# Changes to a helical minibinder against AlgA

Target, the bacterial alginate biosynthesis protein AlgA: MDQNIEHKIYTRPWGTYQTLKISKTCQVKWIEVNPQSKLSLQKHKKRSEHWVIVKGHPLIIVDKMKKKFSENEHVFIPKEGVHRIENDTDQKVIIVEVQIGSYLGEDDIIRLEDVYGRS

Starting minibinder, 93 residues: GAEEELQEELSRQLKMLQEKLFDEAQEVAEAPGATLKSLEKQKKKSFRRLNKFRKKLKKQGYLSKKLDRQFKYVEGELEAVFKILAKMVRAKQ

The site on AlgA consisted of loops, apart from Tyr17 on a strand. One stretch ran through Ile9, Tyr10, Thr11, Arg12 and Pro13. Another supplied Glu106, Asp107, Ile109, Ile110, Arg111 and Glu113, and Lys45 completed this mix of charged and nonpolar surface.

All structures and outcomes here were computed rather than measured, so experiments might show different effects on binding. Each mutant was made from and compared with the baseline, the best design up to that point.

## Leucine in place of Tyr73

Tyr73, on the binder's helix 3, had no assignable contacts, because the starting design could not be placed reliably on AlgA. The leucine mutant ranked higher and became the baseline. Leu73 rested against the target's Asp114. A smaller, nonpolar side chain may have let the helix settle where the tyrosine ring had not.

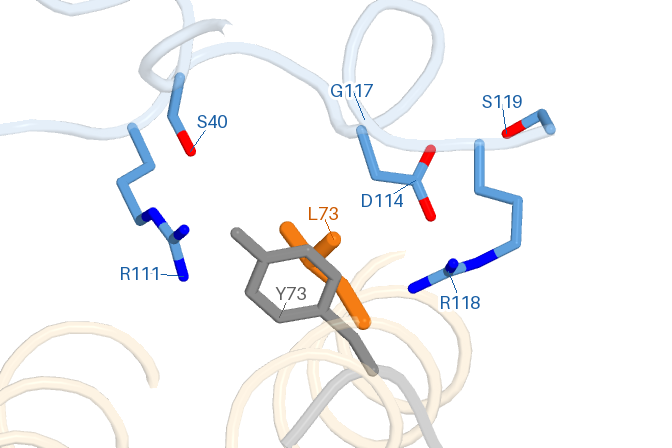
Leucine (orange) in place of Tyr73 (gray), with target residues in blue, including Arg111, Asp114 and Arg118. Only one of the repeated predictions is pictured each time, with dashes for its possible hydrogen bonds; only those that persist from model to model count as bonds in the text.

## Glutamate in place of Leu73, glutamine in place of Glu77

Leu73 touched the target's Asp114, while Glu77, a helical turn away, lay against target Pro13 and formed a salt bridge with target Arg111. The mutant scored far below the baseline and had no reliable placement. Repulsion from Asp114 and loss of the bridge were both plausible causes, which this pair could not separate.

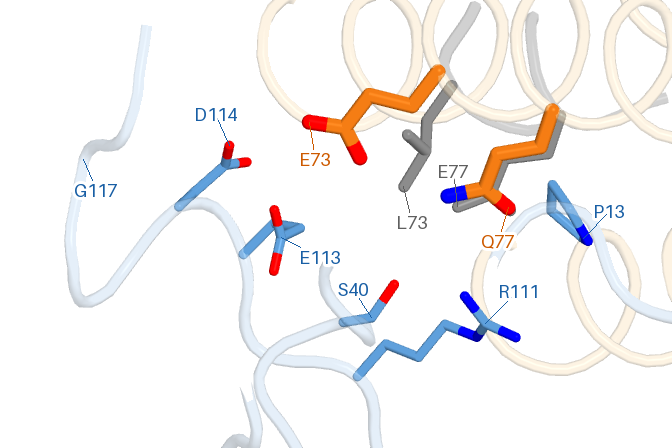
Glutamate in place of Leu73 and glutamine in place of Glu77, near target Pro13, Arg111 and Asp114.

## Glutamine in place of Glu77

Made alone, this change kept the approximate shape of the side chain facing target Pro13 and Arg111 but removed its charge. It was predicted to be very harmful, and the binder's position again became uncertain. Glutamine can form hydrogen bonds but not salt bridges, which suggested that the negative charge mattered.

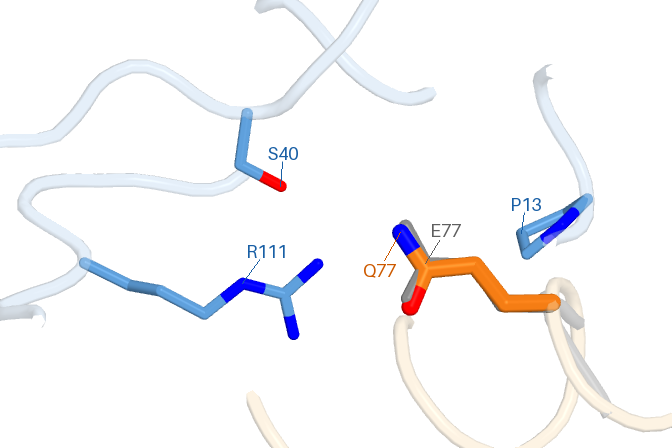
Glutamine in place of Glu77, overlaid on the baseline's pose beside target Pro13, Ser40 and Arg111.

## Leucine in place of Gln26, glycine in place of Glu77

Gln26, on helix 1, hydrogen-bonded to the target's backbone at Ile9 and Thr11, and both touched and bonded to the Thr11 side chain. Glu77 held the bridge to target Arg111. This mutant ranked lower, with no dependable pose. Leucine's side chain cannot form hydrogen bonds, and glycine is uncharged and tends to loosen helices, so either change could have been responsible.

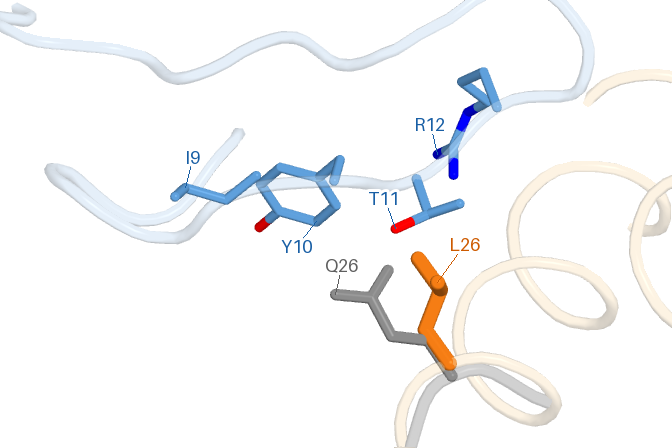
Leucine in place of Gln26, overlaid on the baseline's pose beside target Ile9, Tyr10, Thr11 and Arg12.

## Histidine in place of Arg69, threonine in place of Ile84

On helix 3, Arg69 only grazed the target's Asp114, and Ile84 sat against its Pro13. Together the changes scored far below the baseline, leaving no trustworthy contacts to read. Histidine may have weakened attraction to an acidic patch, or threonine may have been too polar beside the proline ring. Neither was tried alone.

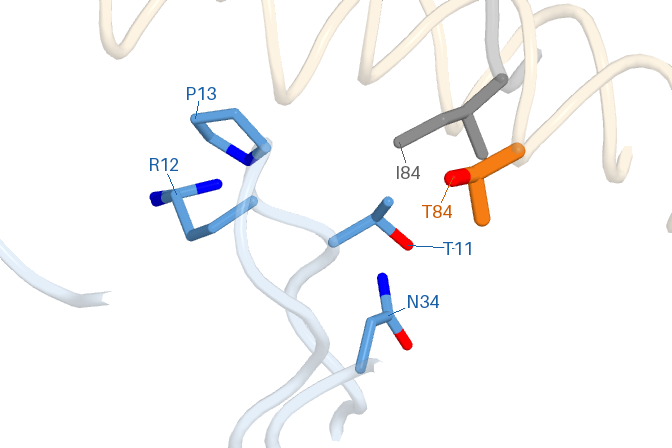
Threonine in place of Ile84, with target Thr11, Arg12, Pro13 and Asn34.

## Alanine in place of Leu85

Leu85, on helix 3, made only glancing contact with target Thr11. The alanine mutant ranked far lower and could not be positioned with confidence. So slight a contact hardly explained the loss. The leucine may also have supported the packing of the binder's own helices.

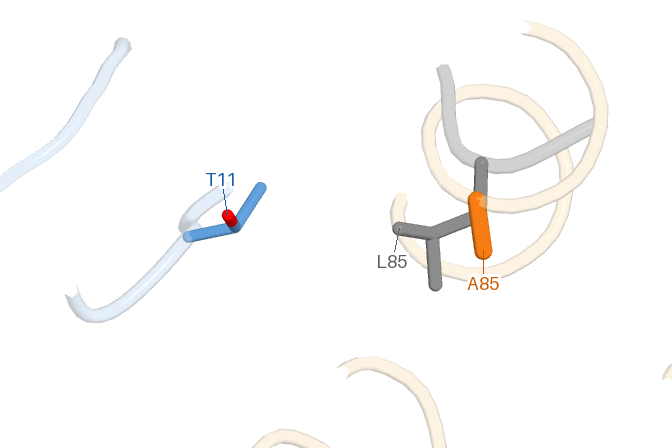
Alanine in place of Leu85, beside target Thr11.

## Lysine in place of Glu19, tyrosine in place of Glu77

Each glutamate formed a salt bridge with a target arginine: Glu19, on helix 1, with Arg12, and Glu77 with Arg111. The pair of changes was predicted to be very harmful, and no reliable pose emerged. Removing both acids and setting a positive lysine opposite an arginine probably spoiled the charge match, though each change's share was unknown.

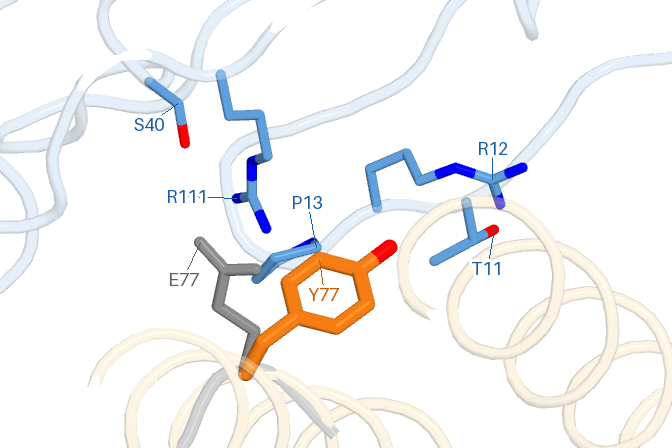
Tyrosine in place of Glu77, overlaid on the baseline's pose near target Arg12, Pro13 and Arg111.

## Tyrosine in place of Lys15

Lys15, on helix 1, lay against the target's Ile109 and Arg111. With tyrosine there, the mutant scored far above the baseline and replaced it, carrying Leu73 along. Tyr15 packed against Arg111. The likely benefit was the removal of a positive charge beside the arginine, together with the arrival of an aromatic ring, a good partner for arginine's flat, charged end.

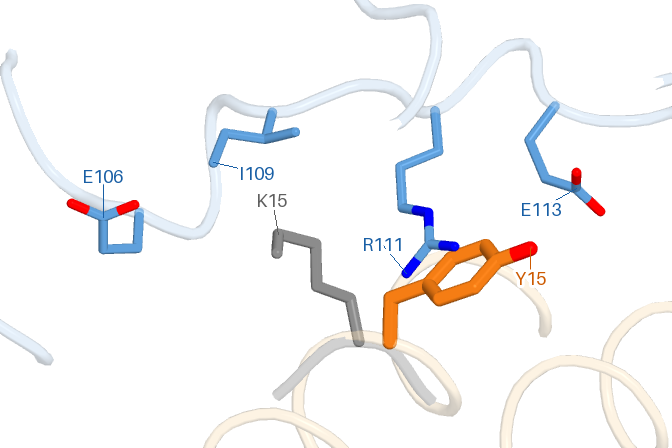
Tyrosine in place of Lys15, with target Glu106, Ile109, Arg111 and Glu113.

## Tryptophan in place of Leu85

In the new baseline, Leu85 rested against target Thr11. The tryptophan mutant ranked lower. Trp85 still reached Thr11, but the binder's Val81 lost its contacts with target Arg12 and Pro13. The bulky ring may have propped that part of helix 3 away from the loop.

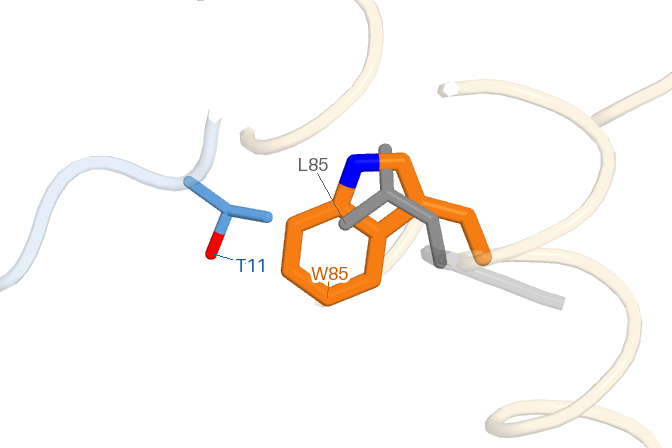
Tryptophan in place of Leu85, beside target Thr11.

## Phenylalanine in place of Val81

Val81, on helix 3, sat against the target's Arg12 and Pro13. Phenylalanine was predicted to be harmful. It kept both contacts and added target Thr11, while the binder's Glu77 came away from Pro13. A rigid ring may have been awkward to fit against this loop, despite its wider reach.

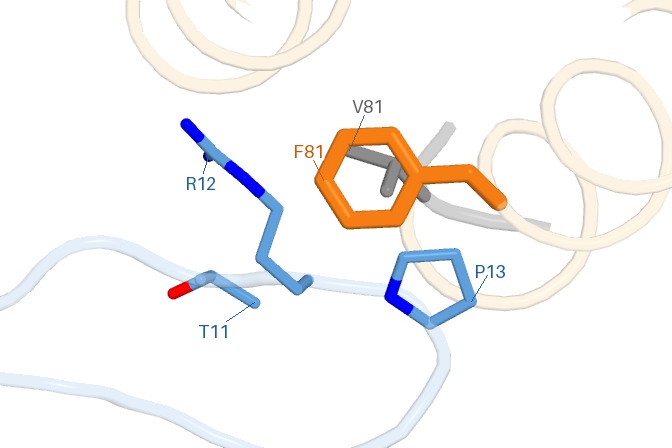
Phenylalanine in place of Val81, with target Thr11, Arg12 and Pro13.

## Glutamine in place of Glu77, alanine in place of Leu85

With Tyr15 now present, Glu77 still met target Pro13 and bridged to Arg111, and Leu85 touched target Thr11. The double mutant scored far below the baseline.

Gln77 lay against target Pro13 and Tyr116 without the bridge, and Ala85 had no consistent contact. The binder also lost the hydrogen bond from Gln18 to target Arg111, and the packing of Val81 and Ile84 against target Arg12 and Pro13, respectively. New contacts, including a hydrogen bond from Tyr15 to target Arg111, apparently could not compensate. This agreed with the earlier results for each change alone.

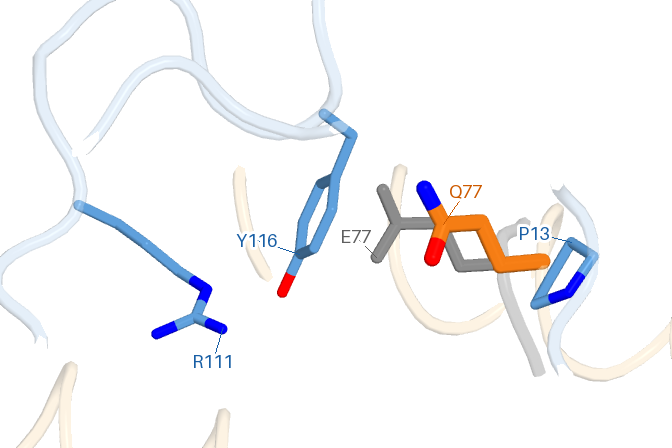
Glutamine in place of Glu77, with target Pro13, Arg111 and Tyr116.

## Glutamine in place of Ser38

Ser38, on helix 2, had no lasting contact with AlgA. The change was predicted to be harmless but brought no clear gain, and it was not kept. Gln38 did not engage the target either, so exchanging polar residues there probably left the interface undisturbed.

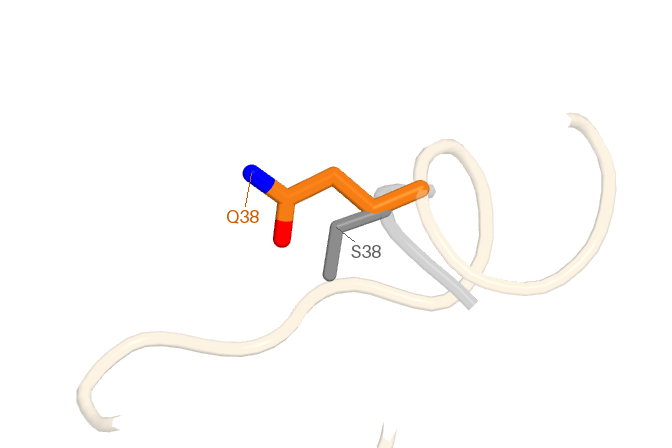
Glutamine in place of Ser38, with no target residue near enough to draw.

## Isoleucine in place of Val81

This change added one carbon to the valine that touched target Arg12 and Pro13. The mutant ranked about level with the baseline, and valine stayed. Ile81 additionally reached target Thr11, while the binder's Glu77 lost contact with Pro13. The gain and loss may have offset each other.

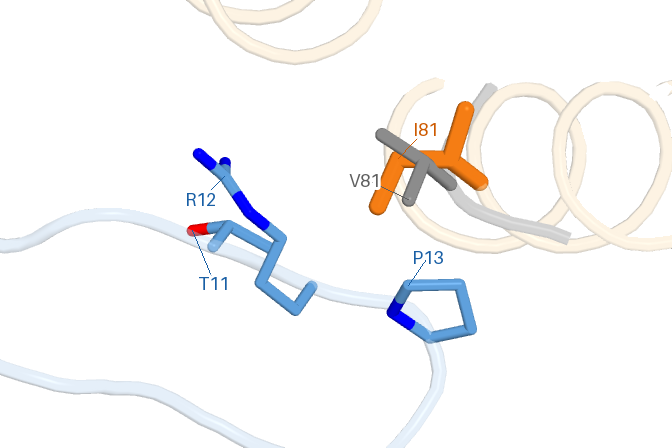
Isoleucine in place of Val81, with target Thr11, Arg12 and Pro13.

## Serine in place of Val74, methionine in place of Val81

On helix 3, Val74 had no persistent target contact, whereas Val81 met target Arg12 and Pro13. The mutant scored above the baseline, and both changes were carried forward.

Ser74 brushed target Arg111, Met81 covered target Thr11, Arg12 and Pro13, and the binder's Glu77 left Pro13. Phenylalanine and isoleucine had given the same pattern at position 81, so those contacts did not explain the gain. Flexible, unbranched methionine may have followed the loop more comfortably, but serine could also have contributed.

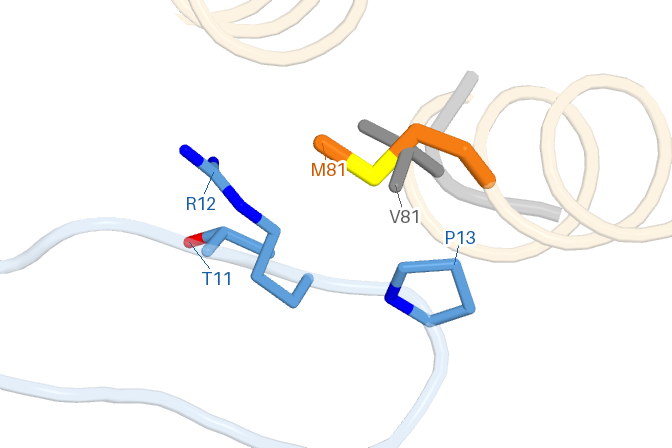
Methionine in place of Val81, with target Thr11, Arg12 and Pro13.

## Valine in place of Ile84

Ile84 leaned on target Pro13, one turn from the newly added Met81. Shortening it was predicted to be helpful, and this mutant became the baseline. Val84 only skimmed target Thr11 and Pro13. A smaller side chain that remained nonpolar may have eased crowding beside the methionine.

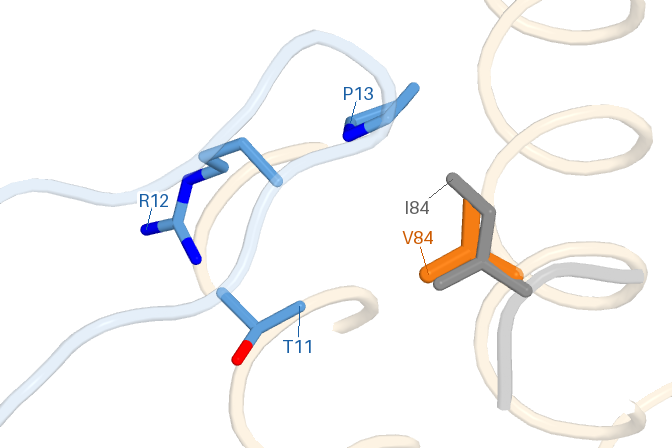
Valine in place of Ile84, with target Thr11, Arg12 and Pro13.

## Asparagine in place of Gln26

Gln26 retained its hydrogen bonds to target Ile9 and Thr11 and lay against Tyr10 and Thr11. The asparagine mutant ranked lower. Asn26 kept only the packing against Thr11, probably because its amide, one carbon closer to the helix, could not reach the same partners. Elsewhere, the binder's Ser74 gained a hydrogen bond to target Arg111 and Val84 settled on target Pro13, but Glu77 lost its salt bridge.

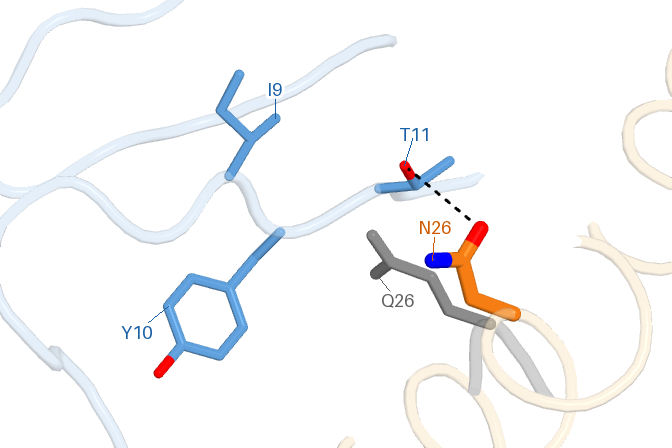
Asparagine in place of Gln26, with target Ile9, Tyr10 and Thr11.

## Phenylalanine in place of Met81

Met81 spanned the target's Thr11, Arg12 and Pro13. With phenylalanine there, the design scored far below the baseline. Phe81 touched the same residues, and the binder's Arg12 even gained a salt bridge to target Asp107, so the contacts did not account for the drop. Phenylalanine had now ranked below both valine and methionine, suggesting a mismatch of shape.

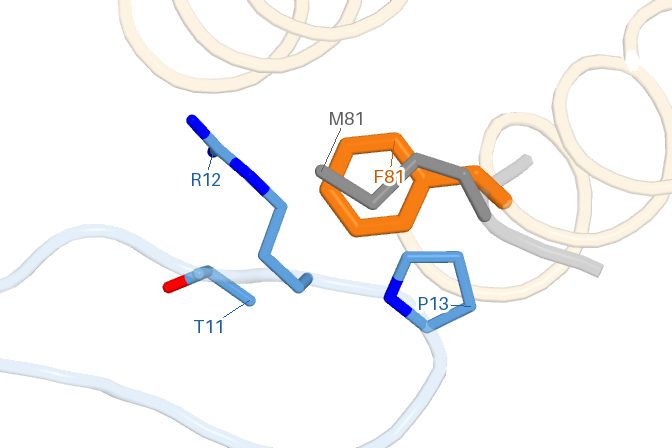
Phenylalanine in place of Met81, with target Thr11, Arg12 and Pro13.

## The resulting design

The best design carried Tyr15, Leu73, Ser74, Met81 and Val84. It ranked far higher than the start and had a confidently predicted interface.

Its sequence: GAEEELQEELSRQLYMLQEKLFDEAQEVAEAPGATLKSLEKQKKKSFRRLNKFRKKLKKQGYLSKKLDRQFKLSEGELEAMFKVLAKMVRAKQ

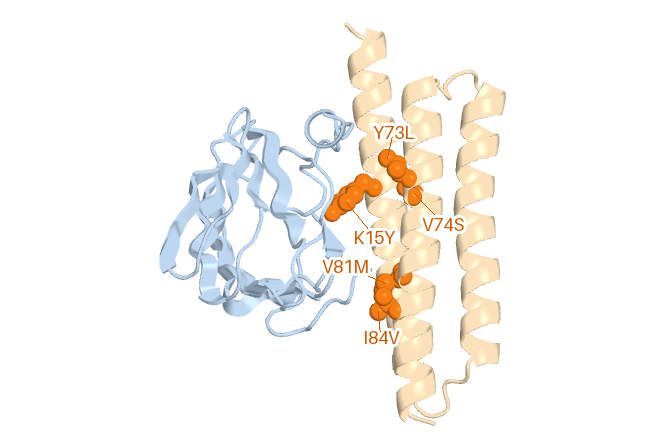
The whole final complex, with AlgA pale blue, the binder pale orange and side chains that differ from the start as orange spheres.

## What AlgA wanted from a binder

The predictions favored an interface carried by helices 1 and 3, with acids facing the target's arginines. Glu77 paired with target Arg111, and every mutant that replaced it ranked lower. Glu19 and Asp23 paired with target Arg12. Further bridges joined Glu8 to target Lys45 and Arg69 to target Glu113, though of all these residues only Glu77 was changed alone. At position 15, beside target Ile109 and Arg111, tyrosine was strongly preferred to lysine.

Along the target's loop from Ile9 to Pro13, the predictions favored glutamine at binder position 26, apparently for its reach to the backbone. Nonpolar side chains covered the loop, with Phe22 against target Arg12 and Pro13. Methionine at 81 did best, in company with Ser74, and valine then suited position 84. Leucine outranked both alanine and tryptophan at 85, and tyrosine at 73.

The changes to avoid, by these predictions, were neutralizing Glu77, shortening Gln26, trimming Leu85 to alanine, and putting bulky aromatic rings at positions 81 or 85, even where they touched as much of the target as before.